# A minibinder on the helices of archaeal prefoldin beta

One arginine stood out on the helical surface of archaeal prefoldin subunit beta: the starting minibinder met it with two carboxylates and a leucine.

Target sequence: MQKIPPNIQHEIQQFQQMEQQYQMVAAQKQKLSIELNETTLALQELEKEADIVYKSIGSILVKTDKEELKKELGEKKENLDVRLKTLERQEQRLLEKLKNMRAKIEQMLGSAGVQAG

Starting binder: QAMSDDDEEAVFQQLIDLVLDMINSDEDSYEDKAQKIVDAIKSIDGPDDSIEKFEQKLNKFADENGGSSKVLKAIAKIFDVLDDYLMSQ

Predicted complex (target, then binder):
């Protein structure tokens, strides 16, 4: 893009950096969503069990206290819920910023008579 | 107006130190300490993505240290106060 002015090139670089931030938030949100689903399913299974419960530590099953495990998983679920709400707000802010930066770049290119390549 | 990379990293380190202080404090102080942290963030608020970078550092901190309910409550309060500031702009 030999004809893109340096000030517009700077704005494009800022957009790319913000897009990288968005990708990081989106990836982390996906990771925690999987973890939340697994934790929720584990809690559902614990509600069904009336007897002895085991948890996996690597390839080993360890007998554990059902009520203590329910407490631990419940706290984990609550923590994941809070973190996911925060990441969703961050993601929405980043999407709005990217939308606005794209519009600014398109306006700057139109005013300079440059076609984005 | 733009901060140097060294200046920005110094502010980030100050912010992390304030987060650690908050976590070691009584939960009754969390609102005041979160406000101090957000006040420090205002020094980096501008056209750069510095606030987004700090949010990523805080997200990473939560991943590494969020096994404690107290730690996550502190971090959640910081994000709540930060969101209020950003919405007020």
């Amino acid at each position: 893009m030999q004809k893109i002015p340096p000030n517009i090139q700077h704005e494009i670089q800022q957009f790319q950096q913000m897009e990288q931030q968005y990708q990081m938030v989106a990836a982390q949100k996906q990771k925690l969503s999987i973890e939340l689903n697994e934790t929720t399913l584990a809690l559902q299974e614990l509600e069904k069990e009336a007897d002895i419960v085991y948890k996996s530590i690597g390839s080993i099953l360890v007998k554990t206290d059902k009520e203590e495990l329910k407490k631990e998983l419940g706290e984990k679920k609550e923590n994941l819920d809070v973190r996911l709400k925060t990441l969703e707000r961050q993601e929405q802010r980043l999407l709005e910023k990217l939308k606005n930066m794209r519009a600014k770049i398109e306006q700057m290119l139109g005013s300079a008579g440059v076609q984005a390549g | 107006q733009a901060m140097s990379d060294d200046d920005e990293e110094a502010v980030f380190q100050q912010l992390i130190d304030l987060v650690l202080d908050m976590i070691n404090s009584d939960e009754d102080s969390y609102e005041d300490k979160a406000q101090k942290i957000v006040d420090a963030i205002k020094s980096i608020d501008g056209p750069d993505d510095s606030i987004e970078k700090f949010e990523q550092k805080l997200n990473k901190f939560a991943d590494e240290n969020g096994g404690s309910s107290k730690v996550l409550k502190a971090i959640a309060k910081i994000f709540d106060v930060l969101d209020d500031y950003l919405m007020s702009q």

That arginine, target R93, lay in a basic stretch with R83, R89 and K97, beside a less charged surface bearing M18, Q21 and M24. The binder faced these with helices 3 and 4. All structures and outcomes here were computed, and none was tested by experiment. Each variant was built on, and compared with, the working design, meaning the best one so far.

## The arginine stretch and its neighbours

The first variant was D63N+L72P+A76L. Binder D63 had hydrogen-bonded to target Q28 and paired with R83, while binder L72 lay against target N79 and R83, and A76 grazed target V82. When the binder took on all three, the predicted result was a large loss of binding. No reliable pose emerged. Proline may have disrupted helix 4, but its effect could not be separated from the others.

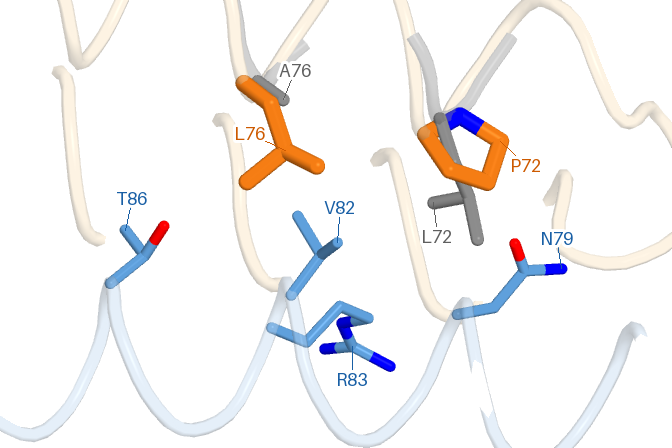
L72P and A76L overlaid on the earlier pose near target N79, V82, R83 and T86, with old side chains gray, new ones orange and target residues blue. The close-ups each come from a single predicted structure, whose polar contacts are dashed; the text goes by what most predictions agree on, which may be fewer bonds.

In D49A+E55R+D83E, binder D49 had only brushed target Q17, M18 and Q21. Binder E55 and D83 had both formed salt bridges to target R93, the former also touching Q90 and the latter pairing with R89. On introducing these substitutions, we saw far looser predicted binding. The binder could not be placed with confidence, perhaps because of the charge reversal beside target R93.

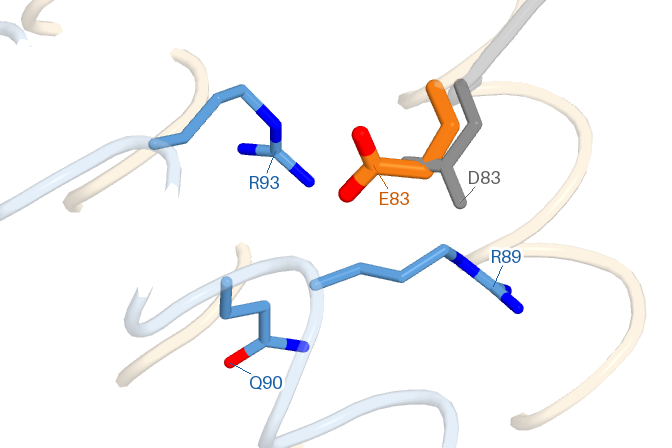
D83E overlaid on the earlier pose near target R89, Q90 and R93.

L72I changed only the leucine resting on target N79 and R83. It was worth a look because it improved predicted binding, and it became the working design. Isoleucine kept both contacts and added target V82, suggesting that branching nearer the backbone filled this spot better.

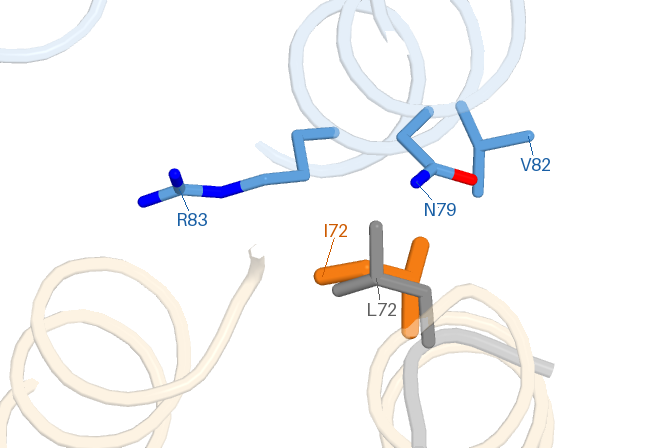
L72I beside target N79, V82 and R83.

L86I made the same exchange at the leucine lying against target R93. The result was essentially no change in computed binding, and leucine stayed. Isoleucine touched the same arginine, whose aliphatic stem apparently accepted either shape.

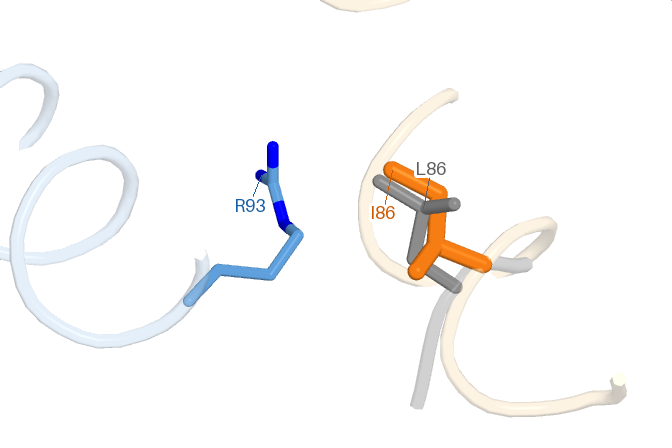
L86I beside target R93.

Next came D49L+E55D+I72N. In the working design, D49 touched target M18 and paired with K97, E55 met target Q90 and R93, and I72 covered target N79, V82 and R83. With these substitutions in, we saw much looser predicted binding. There was no dependable pose to inspect, though a shorter acid and a polar replacement for isoleucine could both have contributed.

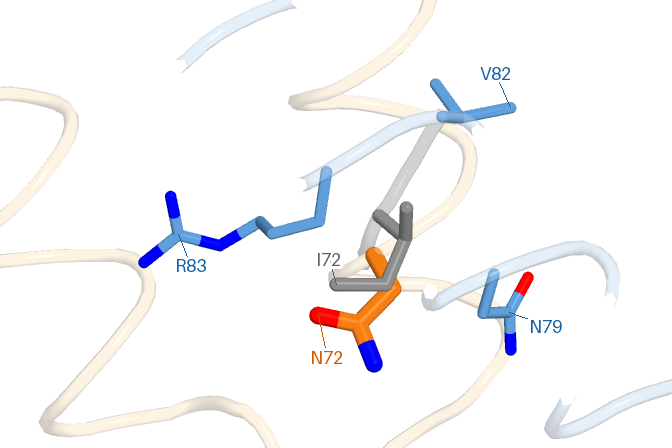
I72N with target N79, V82 and R83.

## Opposite target R89 and Q90

D80P replaced a helix 4 aspartate that had paired with target R89. It was notable for severely impairing predicted binding. Proline lay against target V82 and T86, and contacts shifted widely: binder D84 took over target R89, while binder D49 and E52 left target M18. Lacking a backbone amide hydrogen, proline probably distorted the helix.

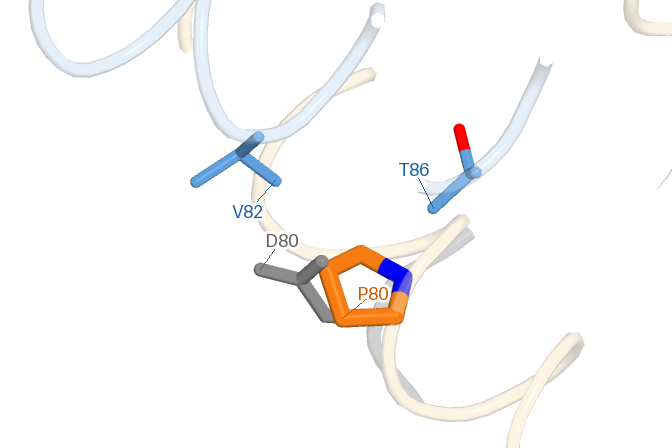
D80P near target V82 and T86, with the old binder overlaid on the new pose.

E55R reversed the charge of the glutamate that touched target Q90 and paired with R93. The result was a large predicted loss of binding. The new arginine still reached target Q90 but put positive charge near R93, making repulsion the likely cause. Binder E52 also lost its salt bridge to target K97.

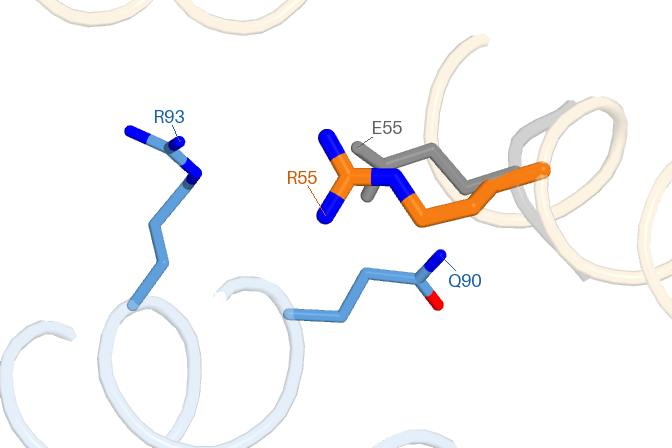
E55R beside target Q90 and R93.

E55D shortened that same partner of target Q90 and R93 by one methylene. On introducing it, we saw far looser modelled binding. The salt bridge survived, but packing against target Q90 vanished, as did contacts elsewhere with target M18 and N79. Charge alone was apparently insufficient without glutamate's reach.

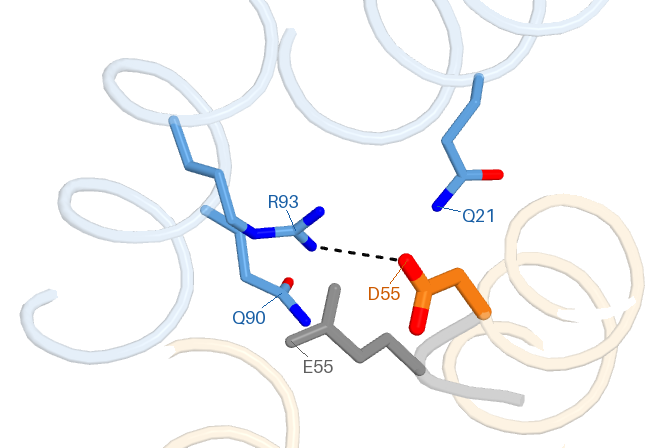
E55D with target Q21, Q90 and R93.

F79M exchanged the binder ring resting on target T86 and Q90 for a flexible chain. It was of interest because it hardly moved predicted binding, and phenylalanine was retained. Methionine held target T86 but not Q90; new contacts elsewhere, including a backbone hydrogen bond between binder G66 and target N79, may have compensated.

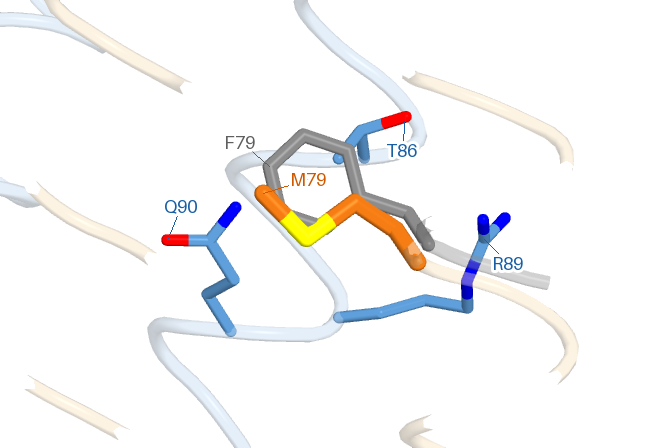
F79M beside target T86, R89 and Q90.

## Helix 3 and the surface around target M18

D49L+E52Y+Q56N altered successive turns of helix 3. Binder D49 and E52 had each touched target M18 and paired with K97, while Q56 lay on target M24. When the binder took on this set, the result was improved predicted binding, and it became the working design, with I72 retained.

Binder L49 now covered target Q17 and M18, and Y52 spanned target M18, Q21, R93 and L94. Binder N56 kept target M24 and hydrogen-bonded to both the backbone and side chain of Q21. Nearby, binder D48 took over target K97, and binder K53 engaged target Q17 and Q21. The set seemed to add packing while preserving a partner for the lysine, although no single substitution could be credited.

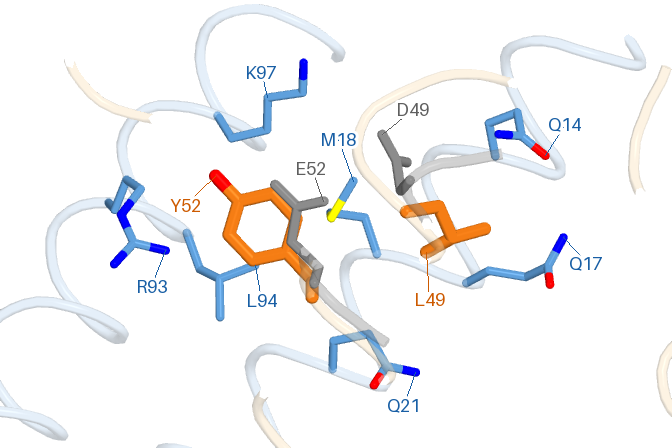
E52Y and D49L among target Q17, M18, Q21, R93, L94 and K97.

## The acidic side of helix 4

D80T removed the carboxylate paired with target R89. On introducing it, we saw steady predicted binding, and it was not carried forward. Threonine made no lasting contact, so this salt bridge looked dispensable, which supported blaming the earlier D80P result on proline itself.

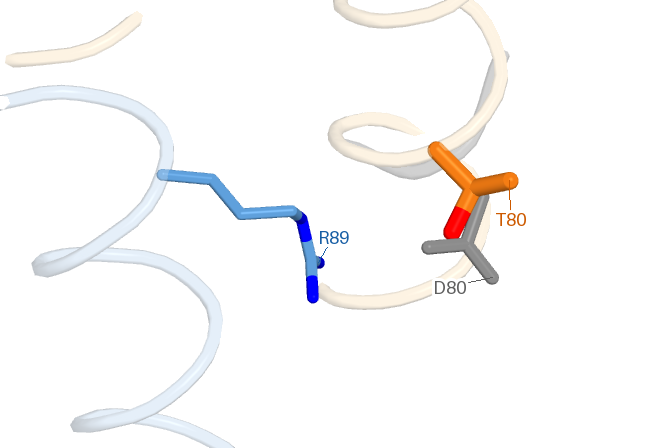
D80T beside target R89.

D83F put a ring in place of the binder aspartate bridging target R89 and R93. It merited attention because it impaired predicted binding. Phenylalanine lay against target T86, R89, Q90 and R93, but that broader packing apparently did not repay the lost salt bridges.

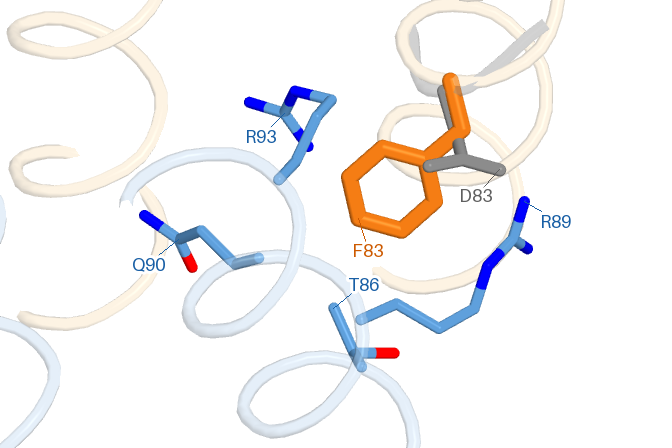
D83F among target T86, R89, Q90 and R93.

F79K+D80T+D83F replaced both of those arginine-binding aspartates, along with the ring on target T86 and Q90. The result was a steep predicted loss of binding. No convincing pose remained, plausibly because removing acids and adding lysine made this face too positive for the basic stretch.

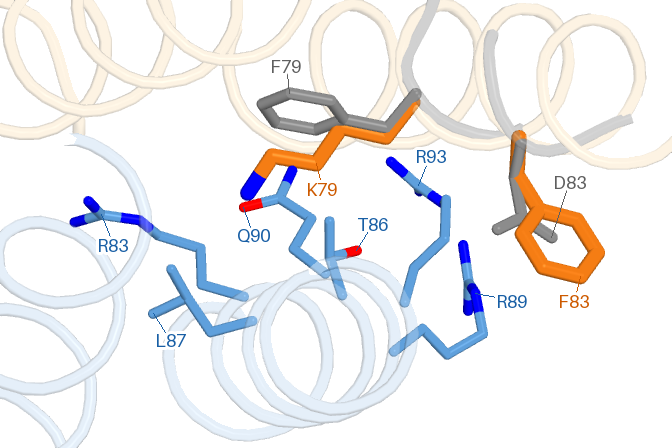
D83F and F79K overlaid on the earlier pose near target R83, T86, R89, Q90 and R93.

## The ends and middle of the binding face

L49F enlarged the leucine lying on target Q17 and M18. With it in place, we saw looser predicted binding. The ring found no stable contact, and binder D48, Y52 and K53 lost interactions with target K97, R93 and Q17, respectively. It was probably too bulky to sit where leucine had.

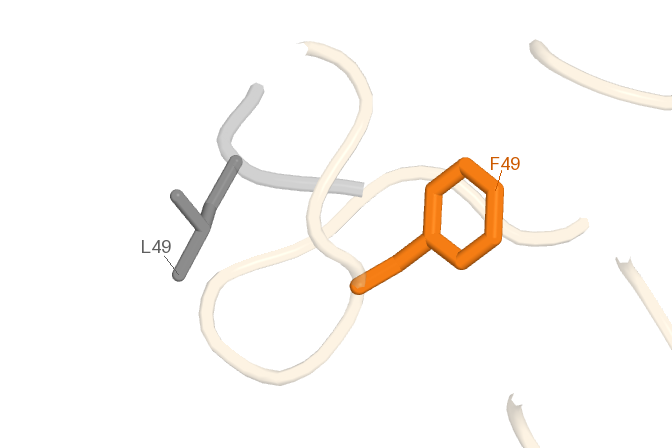
L49F with the old binder overlaid on the new pose and no target residue near enough to draw.

E55L+F79K+D83F replaced both acidic partners of target R93 and the ring against target T86 and Q90. The combination was instructive because it greatly impaired predicted binding. The binder had no trustworthy placement, consistent with a loss of charge complementarity, though the individual effects were unresolved.

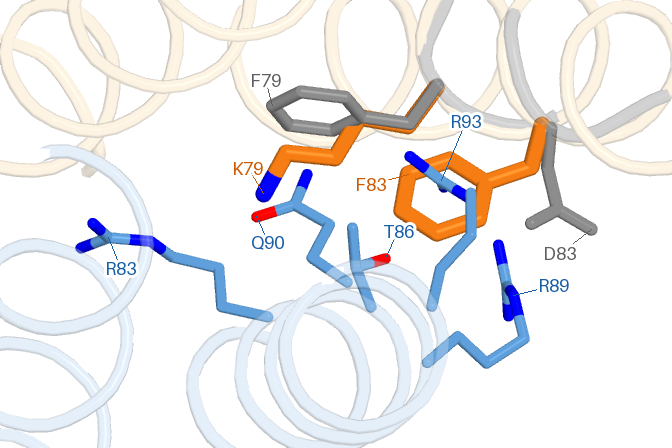
D83F and F79K superposed on the earlier pose beside target R83, T86, R89, Q90 and R93.

In D5E+K53Q+E55L, binder D5 had made no persistent contact from helix 1. Binder K53 had hydrogen-bonded to target Q17 and touched Q21, and E55 had met target Q90 and R93. The result was a loss of predicted binding. Binder E5 remained uninvolved, while Q53 and L55 kept their packing but gave up the hydrogen bond and salt bridge, respectively. Either loss could have been responsible.

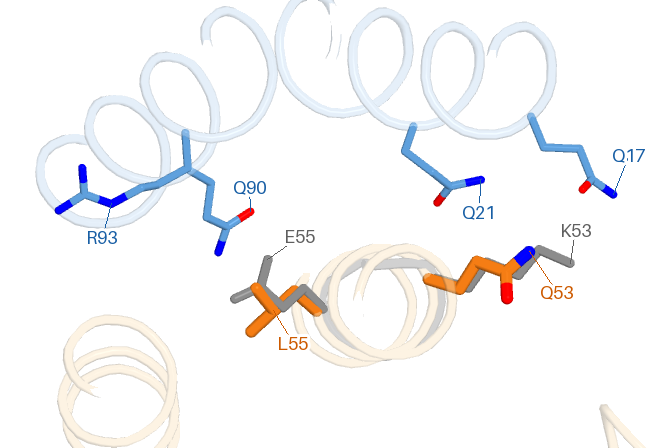
K53Q and E55L with target Q17, Q21, Q90 and R93.

L49Q placed an amide where leucine had covered target Q17 and M18. On introducing it, we saw looser modelled binding. Glutamine instead touched and hydrogen-bonded to target Q14, while binder Y52 lost target Q21 and R93. Together with L49F, this suggested that a medium aliphatic side chain helped seat its neighbours.

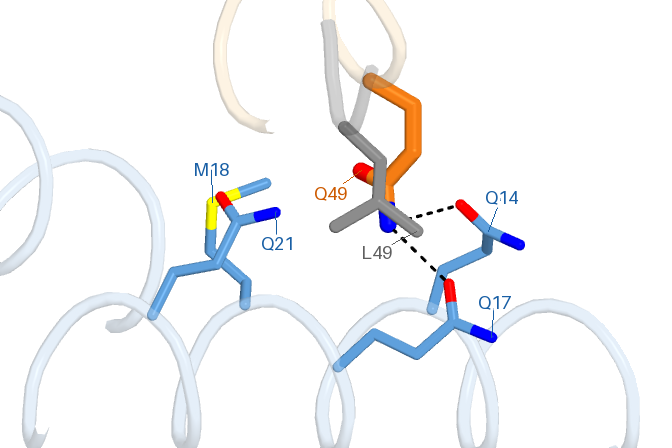
L49Q among target Q14, Q17, M18 and Q21.

S69T+D80T+D83F changed a serine hydrogen-bonded to target N79 and the aspartates serving target R89 and R93. It was worth examining because it sharply impaired predicted binding. The binder adopted a different pose, with F83 against target I12, F15 and I105, T80 grazing target E19, and T69 lacking a steady partner. Trading acids for an exposed ring may have favored that hydrophobic surface.

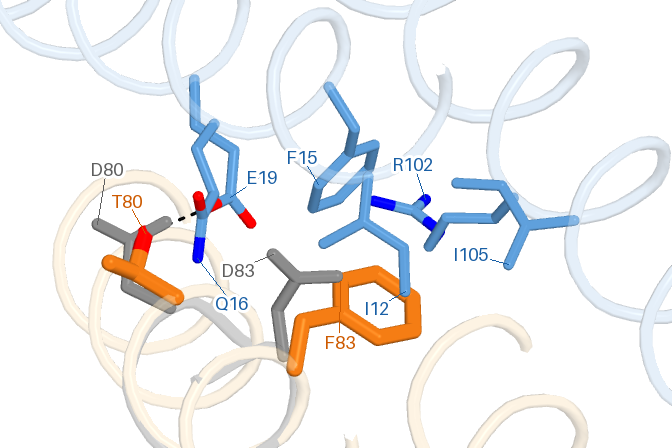
D83F and D80T near target I12, F15, E19 and I105, with the old binder overlaid on the new pose.

## The whole interface

The best design overall was D49L+E52Y+Q56N+L72I, with a confidently modelled interface and far better predicted binding than the start.

Final binder: QAMSDDDEEAVFQQLIDLVLDMINSDEDSYEDKAQKIVDAIKSIDGPDLSIYKFENKLNKFADENGGSSKVIKAIAKIFDVLDDYLMSQ

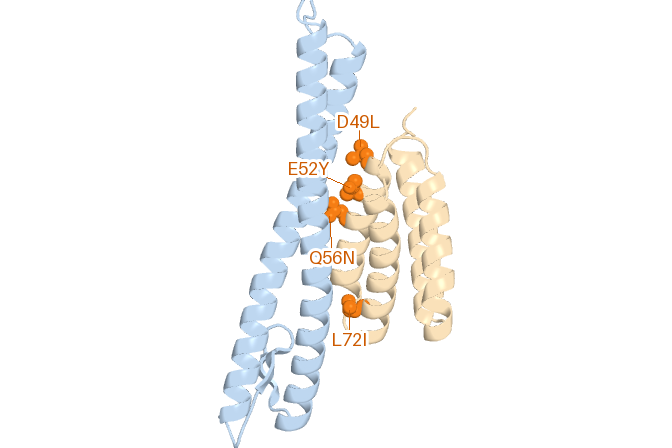
The final complex, with the target pale blue, the binder pale orange and side chains that differ from the start as orange spheres.

The predictions favored a binder that met target R93 with acids: glutamate at binder position 55, long enough to touch target Q90 too, and aspartate at 83, shared with target R89. On either side they favored fitted packing, with isoleucine at 72 against target V82, and leucine at 49, tyrosine at 52 and asparagine at 56 together across target M18, Q21 and M24. Binder D48, K53, N59, D63 and S69 supplied polar contacts that were never tested singly, while positions 79, 80 and 86 tolerated methionine, threonine and isoleucine, respectively.

The predictions argued against proline in helix 4, added positive charge facing the arginines, a shortened acid at 55, a bulky ring or an amide at 49, and trading the salt bridges at 83 for aromatic packing.